Our target is a transcriptional regulator from the Sphingobacteriaceae that carries an XRE-family helix-turn-helix domain. The site of interest is a mostly helical surface that mixes charged and hydrophobic side chains.

The target's sequence is: MYANNPTIKFQICLPFVAMADKKDIFLVSFGKHLKEIREGKKVRSGKSISLRKLEQLSNVDFSQIHKIEIGQSAPSLTTLNSLATGLDITLAELVTFNVER

We start from this 77-residue minibinder: QSERARFIRELRKAYEELKDDPEDLLEVIEDLIEELDDDDEEGARLRAELRELVREFKRSGEPPAEFVRELIRALRN

The predicted pose of the binder on its target:
């Protein structure tokens, strides 16, 4: 019934591979998407802004932004809204991304 | 001066968080430099000195720790 669900928590390779697989591909994909937006690769402005600048525009600590970008933190809905405001995009645009493997 | 002390605090925080991500670290440092007051000759000279250290870091590929130490030294005279 639950056999070989690829989203099985901790995967089959416990200590080491569980650490590597613990990075949720969904969170990694979102983090990459967020970073590409911040770097101006996906928005009309084309202007890269730093983690410090996004912190100033969004009031989200740059350490938290960095952890989100590298897939190590799942942002709350309110954090997502703050980031979208700071990036001057809609929340819908921020959460529209492809999950890549 | 309090502006320089704040710069050094922000610089250390950026280094501790981003030392393994030199592109992001450099962008933060560049913004910190551009935020410094340069209304007089002393301020303008400091910004120029810090910008030169940025250029050297880009050219040399020196370790981020050495780069940060050089910035702090310049800020303290």

The binder meets the target with its first two helices and the loop between them. Its first helix lies along the target's Phe62 and His66, while its second brings acidic side chains up to the target's Lys35, Arg38 and Arg52. Nothing here is measured: the structures are computed, and each outcome is inferred from how a model rates the predicted interface.

Every mutant is built on the best design so far and compared with it. Edited residues always belong to the binder, and the residues they touch belong to the target.

We begin in the second helix with p.Asp24Tyr and p.Val28Asp. Asp24 forms salt bridges with the target's Lys35 and Arg38 but sits near the like charges of Glu39 and Glu69, and Val28 rests against Arg52. Predicted affinity increases, and both edits are carried forward. The binder shifts, with Tyr24 lying against Lys35, Leu51, His66, Glu69 and Ile70 and hydrogen bonding to Glu69, while Asp28 pairs with Arg52. Each side chain seems better matched to its surroundings, though we cannot divide the credit.

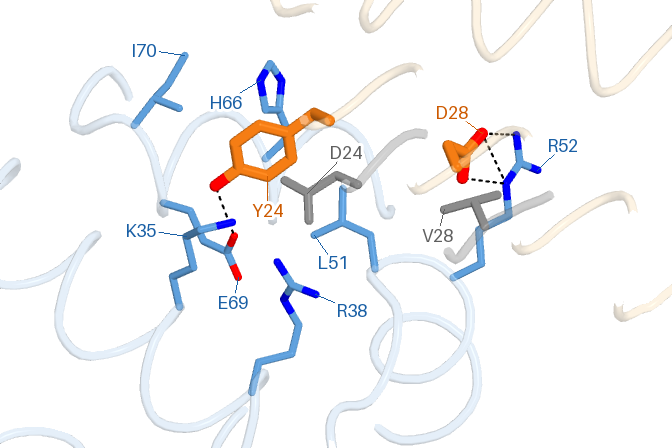
Edits p.Asp24Tyr and p.Val28Asp near Lys35, Arg52, His66 and Glu69, with old side chains gray, new ones orange and target residues blue. Each close-up shows one of several predicted models, with close polar atoms joined by dashes; the text goes by what most predictions agree on, which may be fewer bonds.

Next come p.Glu10Phe, p.Leu32Ala and p.Glu35Asp. Glu10 forms a salt bridge and a backbone hydrogen bond with Arg52, Leu32 leans on that same arginine, and Glu35 has no stable partner. Predicted affinity decreases sharply. None of the new side chains holds a contact, so the binder probably gives up part of its grip on Arg52 for little return.

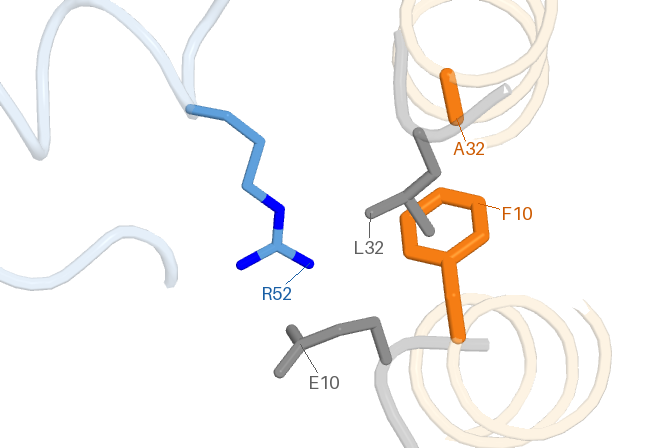
Edits p.Glu10Phe and p.Leu32Ala beside the target's Arg52.

Now take p.Glu17Asp, p.Tyr24Asp and p.Leu32Phe. Glu17 touches Phe62 and Ser63, Tyr24 occupies the patch around His66, and Leu32 meets Arg52. The result is a large decrease in predicted affinity. The binder cannot be placed reliably, so there are no new contacts to read, but losing the tyrosine ring is a plausible cause.

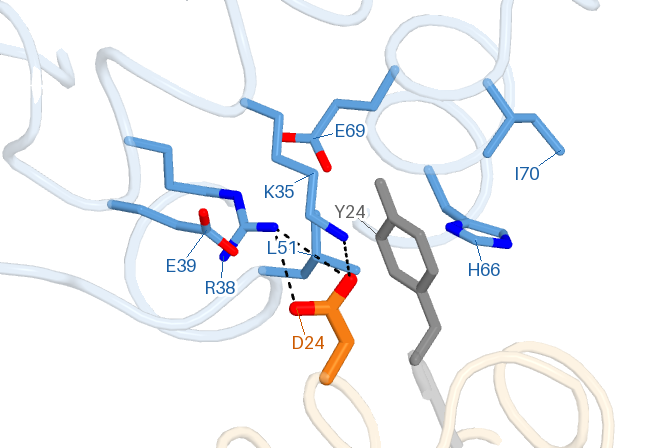
Edit p.Tyr24Asp among the target's Lys35, Arg38, His66 and Glu69.

The following mutant carries p.Asp21Glu, p.Glu23Tyr and p.Glu27Ile. Asp21, in the loop, hydrogen bonds to His66, Glu23 grazes Lys35, and Glu27 lies near the like-charged Glu39. Predicted affinity decreases steeply, and the binding position becomes uncertain. A longer side chain at 21 may miss the histidine, and the other edits remove negative charge near basic target residues.

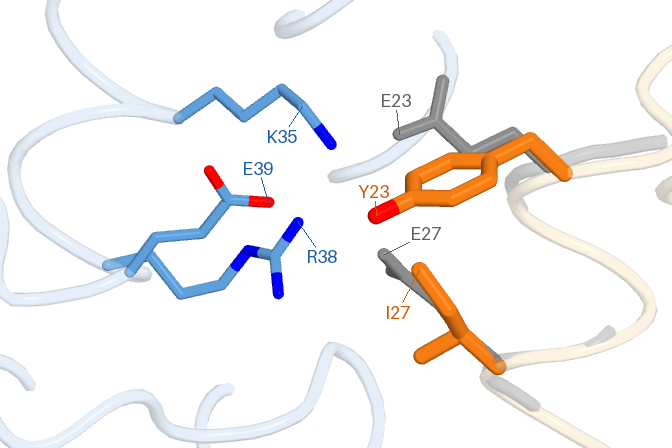
Edits p.Glu27Ile and p.Glu23Tyr, overlaid on the earlier pose, near Lys35, Arg38 and Glu39.

Consider p.Lys13Arg with p.Leu32Ala, where Lys13 rests on Phe62 and Leu32 on Arg52. Here predicted affinity decreases. Arg13 gains salt bridges to Glu55 and Asp61 but approaches the positive Arg52. Ala32 loses contact, and the binder's Glu10 loses its salt bridge to Arg52. A looser hold on that arginine may outweigh the new pairings.

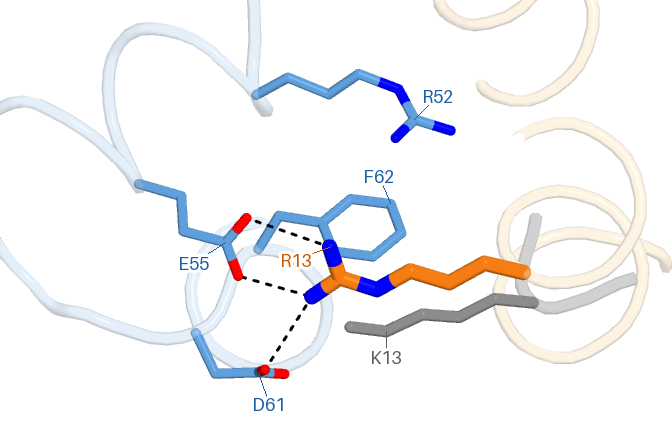
Edit p.Lys13Arg with the target's Arg52, Glu55, Asp61 and Phe62.

We turn to p.Glu10Gly, p.Tyr24Gly and p.Asp28Thr. Glu10 and Asp28 both pair with Arg52, and Tyr24 covers Leu51, His66 and Ile70. Predicted affinity decreases greatly, with no dependable pose. These edits strip away both charge pairing and ring packing, and glycines may also weaken the helices.

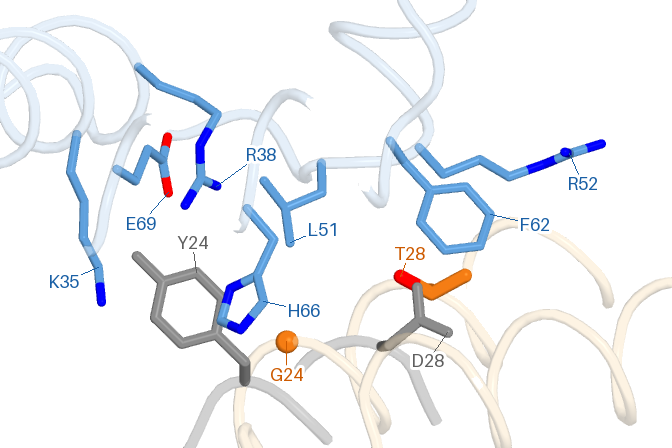
Edits p.Tyr24Gly and p.Asp28Thr near Lys35, Leu51, Arg52 and His66.

Another mutant combines p.Lys13Phe, p.Tyr24Gln and p.Asp31Tyr. Lys13 contacts Phe62, Tyr24 hydrogen bonds to Glu69 within its patch, and Asp31 hydrogen bonds to Ser50. Again there is a large decrease in predicted affinity, and the binder finds no clear position. Glutamine can hydrogen bond but lacks a ring's broad face, while the new aromatics may suit their polar neighbours poorly.

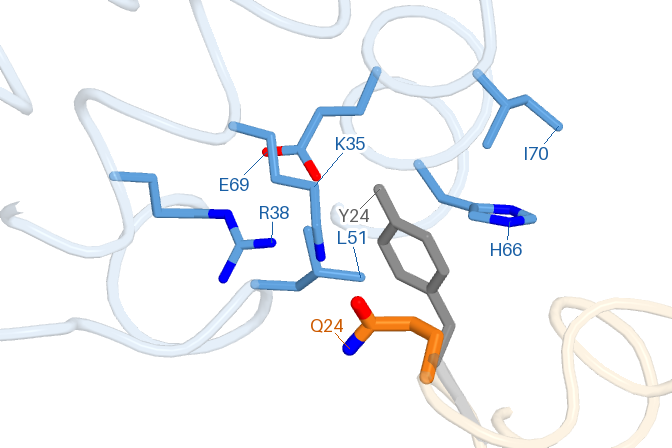
Edit p.Tyr24Gln, overlaid on the earlier pose, near Lys35, His66, Glu69 and Ile70.

What about p.Glu10Tyr, p.Glu17Asp and p.Asp28Ser? Glu10 and Asp28 are the acidic partners of Arg52, and Glu17 lies across Phe62 and Ser63. Predicted affinity decreases substantially. Tyr10 settles against Arg52 and Phe62, but Ser28 merely brushes Leu51. Asp17 hydrogen bonds to Ser63, yet leaves Phe62 and approaches the negative Asp61. Lost salt bridges and new repulsion could both contribute.

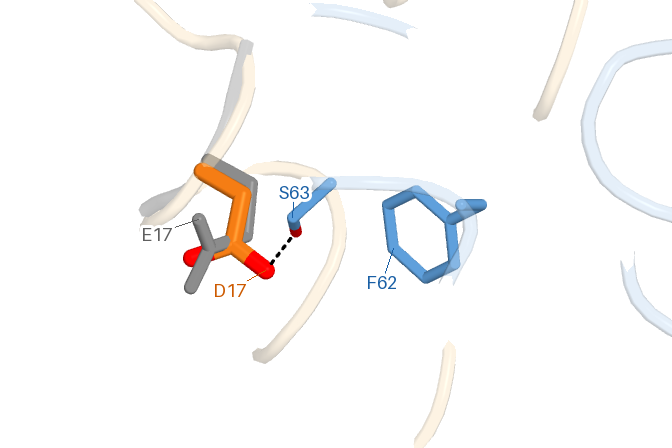
Edit p.Glu17Asp beside the target's Phe62 and Ser63.

Then we have p.Glu17Tyr, p.Tyr24Phe and p.Asp28Glu, replacing the residues that touch Phe62 and Ser63, the Glu69 patch, and Arg52, respectively. Predicted affinity decreases by a wide margin. Tyr17 keeps the same partners, and Glu28 retains the salt bridge while adding hydrogen bonds to the target's backbone. Phe24, however, loses Leu51 and Glu69. The tyrosine hydroxyl may therefore matter, although bulk at 17 is another suspect.

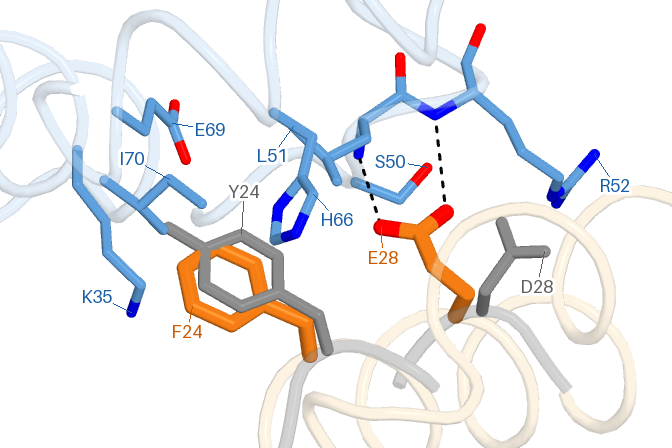
Edits p.Tyr24Phe and p.Asp28Glu near Leu51, Arg52, His66 and Glu69.

In the first helix, take p.Lys13Arg, p.Glu16Arg and p.Glu17Ala. Lys13 touches Phe62, Glu16 has no lasting contact, and Glu17 touches Phe62 and Ser63. Predicted affinity increases, making this the best design so far. Arg13 again pairs with Glu55 and Asp61, Arg16 stays free, and Ala17 preserves the packing with a mere methyl group. Together the edits make this helix more positive, which probably suits the acidic residues opposite.

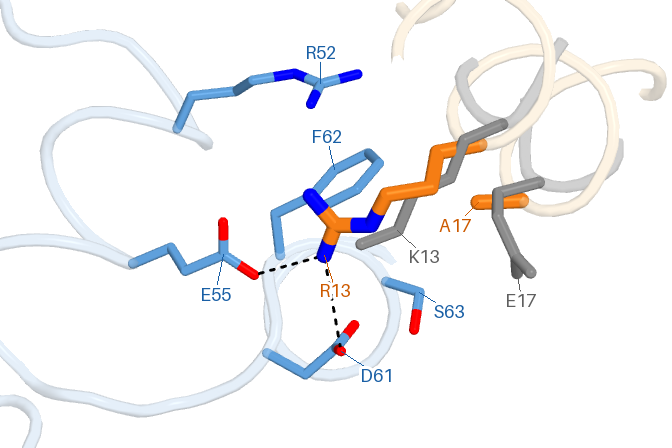
Edits p.Lys13Arg and p.Glu17Ala near Glu55, Asp61, Phe62 and Ser63.

On this background we revisit p.Glu10Phe, p.Leu32Ala and p.Glu35Asp. As before, Glu10 and Leu32 engage Arg52, and Glu35 is unpaired. This time predicted affinity increases, and all three edits stay. Phe10 lies against Arg52 and Phe62, Ala32 touches Arg52, and Asp35 forms salt bridges with Arg52 and Lys53. The binder's Asp28 gives up its salt bridge but adds a hydrogen bond to the Leu51 backbone. The same edits lowered predicted affinity earlier, so their value depends on the changes at 13, 16 and 17, which perhaps seat the binder so that these contacts can form.

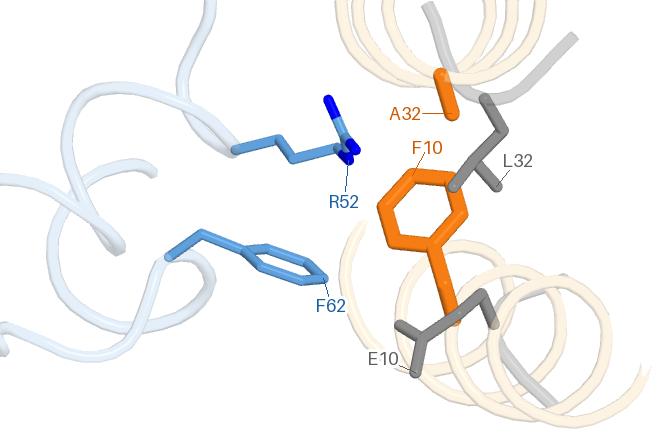
Edits p.Glu10Phe and p.Leu32Ala with the target's Arg52 and Phe62.

Next are p.Arg13Phe, p.Glu27Arg and p.Ala32Leu. Arg13 pairs with Glu55 and Asp61, Glu27 pairs with Arg38, and Ala32 sits against Arg52. We see a steep decrease in predicted affinity. The binder adopts a different pose, with Phe13 on Lys67, Leu32 on His66, and Arg27 paired with Glu39 but close to Lys41. Removing one charge and reversing another probably undoes the pattern that orients it.

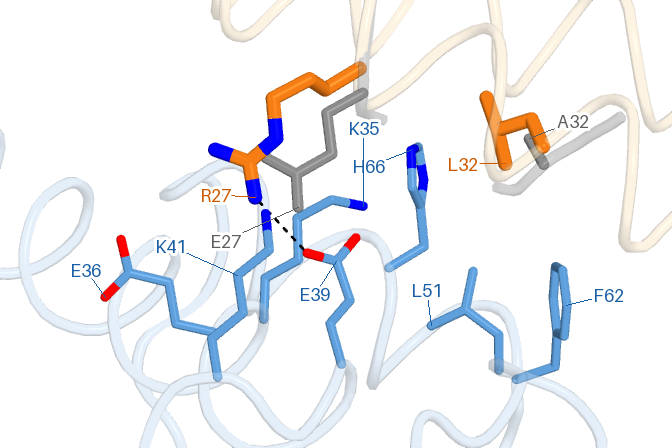
Edits p.Glu27Arg and p.Ala32Leu near Glu39, Lys41 and His66, with the old binder overlaid on the new pose.

Now consider p.Leu18Phe and p.Asp31Gln. Leu18 rests on Phe62 and His66, while Asp31 hydrogen bonds to Ser50 and by now forms salt bridges with Arg52 and Lys53. Predicted affinity decreases markedly. Phe18 keeps its partners and reaches Leu51, but Gln31 detaches. The likelier cause is the missing negative charge beside those basic residues.

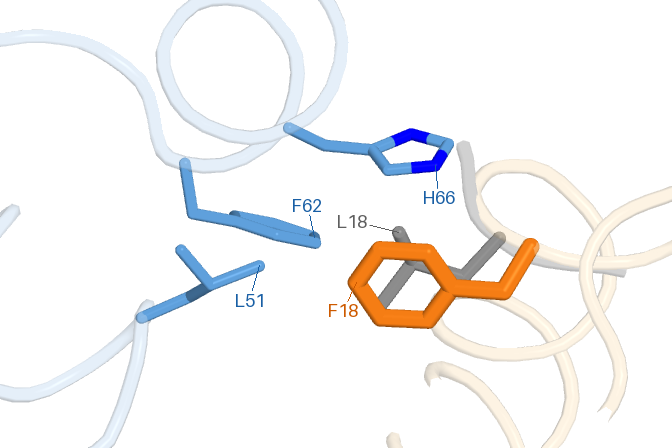
Edit p.Leu18Phe among the target's Leu51, Phe62 and His66.

The next mutant has p.Phe10Leu, p.Asp21Lys and p.Ala32Asp. Phe10 touches Arg52 and Phe62, Asp21 hydrogen bonds to His66, and Ala32 contacts Arg52. Predicted affinity decreases heavily, and no trustworthy pose emerges. Lysine cannot accept a hydrogen bond as aspartate does, and leucine offers arginine no aromatic face, but we cannot single out a cause.

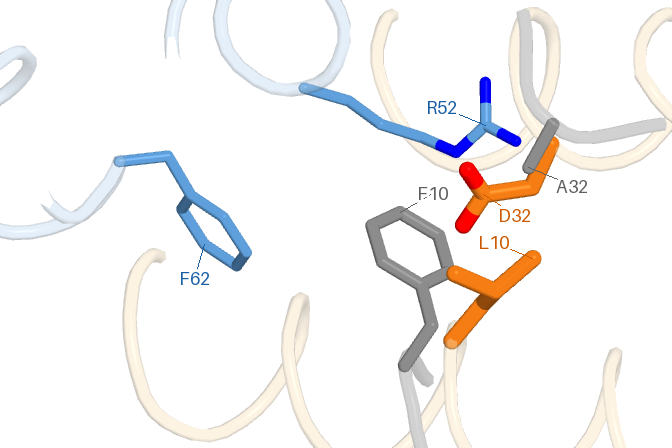
Edits p.Phe10Leu and p.Ala32Asp, overlaid on the earlier pose, near Arg52 and Phe62.

With p.Asp21Met and p.Asp28Phe, we replace the aspartates that hydrogen bond to His66 and to the backbone of Leu51 and Arg52. A large decrease in predicted affinity follows. The binder shifts, Met21 hardly reaches His66, and Phe28 lies against Leu51, Phe62 and His66. Hydrophobic contact apparently fails to make up for the lost hydrogen bonds.

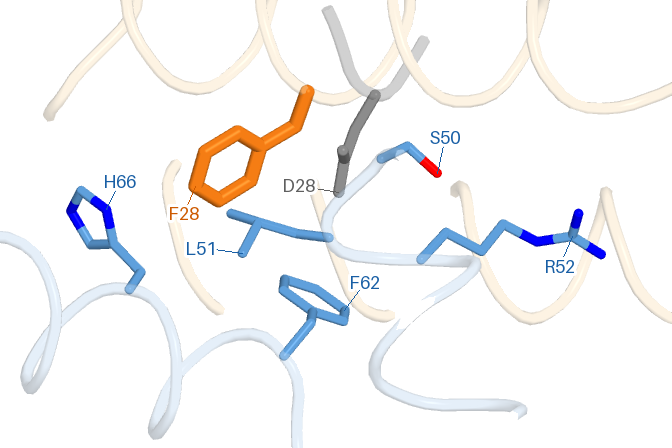
Edit p.Asp28Phe near Leu51, Arg52, Phe62 and His66.

We move on to p.Ala17Leu, p.Leu18Ala and p.Ala32Pro. Ala17 and Leu18 flank Phe62, also touching Ser63 and His66 respectively, and Ala32 meets Arg52. Predicted affinity decreases sharply, leaving the pose unresolved. Swapping small and large side chains may spoil the fit around Phe62, and proline is likely to disrupt the second helix.

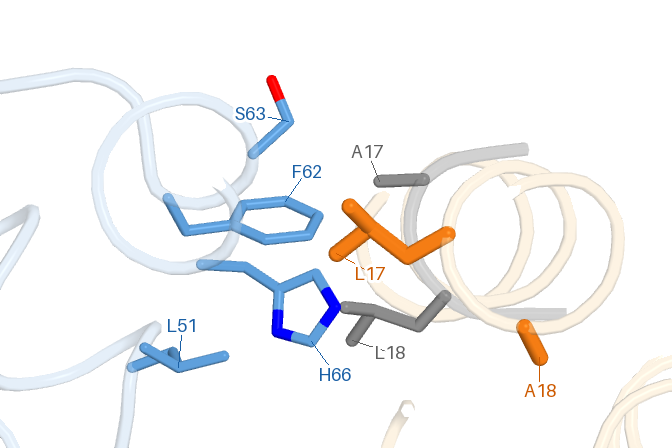
Edits p.Ala17Leu and p.Leu18Ala near Leu51, Phe62, Ser63 and His66.

Here are p.Leu18Tyr and p.Asp31Glu. Leu18 contacts Phe62 and His66, and Asp31 engages Ser50, Arg52 and Lys53. Predicted affinity is essentially unchanged, and the edits are not kept. Tyr18 adds contact with Leu51, while Glu31 holds Ser50 and Arg52 but lets go of Lys53. A ring at 18 seems acceptable here, as does a longer acid at 31.

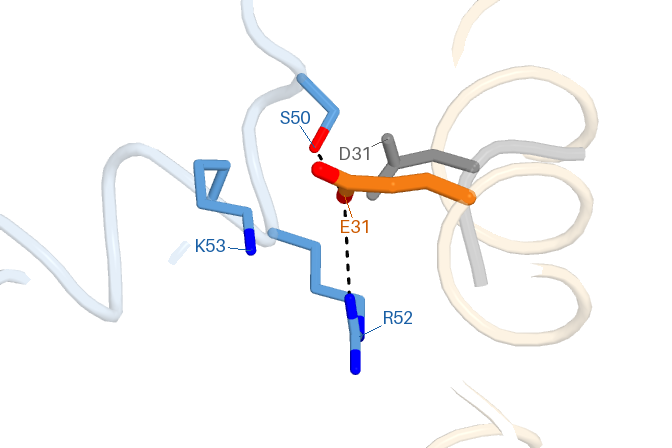
Edit p.Asp31Glu with the target's Ser50, Arg52 and Lys53.

Compare p.Arg13Lys, p.Leu18Tyr and p.Asp31Ala. Arg13 pairs with Glu55 and Asp61, and Leu18 and Asp31 have the partners just described. Predicted affinity decreases greatly. Lys13 retains the salt bridges and Tyr18 still meets Phe62 and His66, but Ala31 only touches Ser50. Since Tyr18 was tolerated alongside Glu31, suspicion falls on the lost acid, though Lys13 may contribute.

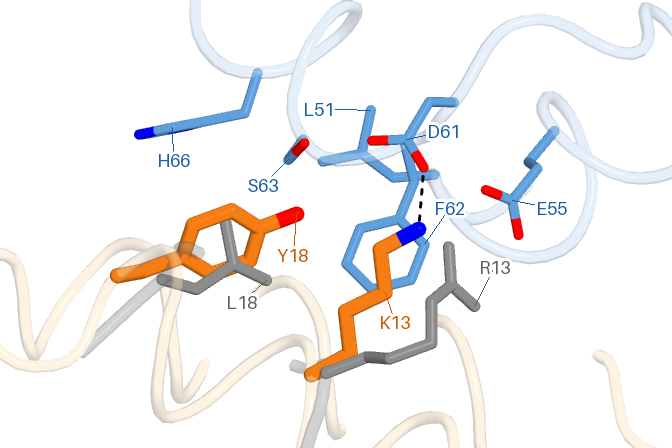
Edits p.Arg13Lys and p.Leu18Tyr near Glu55, Asp61, Phe62 and His66.

Now take p.Asp28Glu, p.Glu62Met and p.Ala74Leu. Asp28 hydrogen bonds to the backbone of Leu51 and Arg52, while the binder's Glu62 and Ala74 make no steady contact. Predicted affinity stays about level, so the best design so far stands. Glu28 preserves those hydrogen bonds, which probably explains the tolerance, and the other new residues remain off the interface.

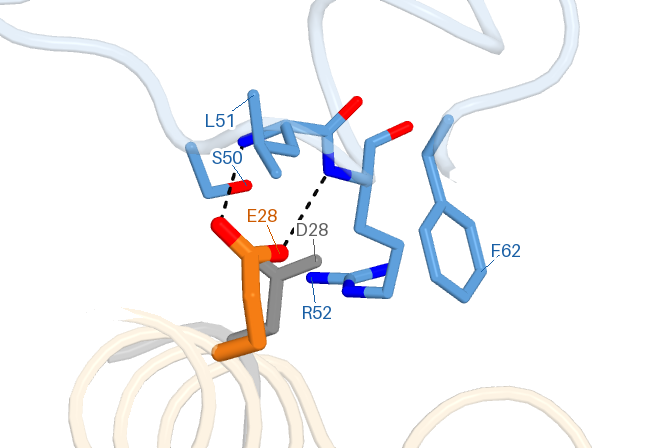
Edit p.Asp28Glu near Ser50, Leu51, Arg52 and Phe62.

The best design overall carries p.Glu10Phe, p.Lys13Arg, p.Glu16Arg, p.Glu17Ala, p.Asp24Tyr, p.Val28Asp, p.Leu32Ala and p.Glu35Asp. Its predicted affinity is far above that of the start, and its interface is modelled with confidence.

Its sequence is: QSERARFIRFLRRAYRALKDDPEYLLEDIEDAIEDLDDDDEEGARLRAELRELVREFKRSGEPPAEFVRELIRALRN

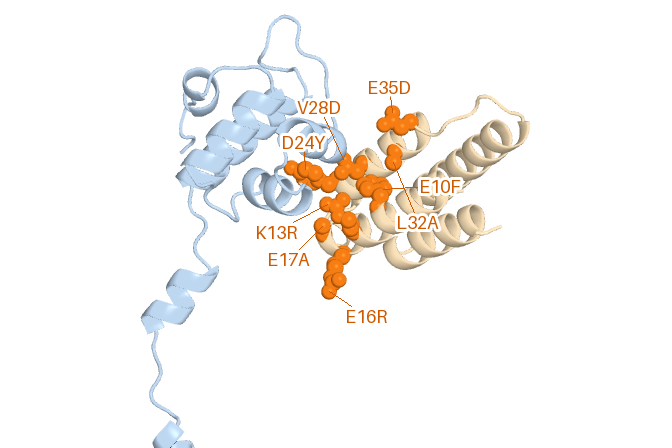
The final complex, with the target pale blue, the binder pale orange and side chains that differ from the start as orange spheres.

So what does this target want? Because edits always came in groups, each preference is an inference. On the binder's first helix, the predictions favor nonpolar packing around the target's Phe62, from Phe10, Ala14, a small Ala17 and Leu18, with a positive Arg13 facing Glu55 and Asp61. In the loop they favor Asp21, hydrogen bonded to the target's His66.

On the second helix they favor tyrosine at 24, with its ring against Leu51, His66 and Ile70 and its hydroxyl available to Glu69. Acidic side chains follow: Glu27 for the target's Arg38, aspartate or glutamate at 28 for the backbone of Leu51 and Arg52, and acids at 31 and 35 for Arg52 and Lys53.

The predictions disfavor replacing Tyr24, removing the acids at 21, 27, 28 or 31, adding bulk at 17, and putting glycine or proline into the contact helices. They favor Phe10, Ala32 and Asp35 as a set only once Arg13, Arg16 and Ala17 are in place, so judge each edit in the design that will carry it.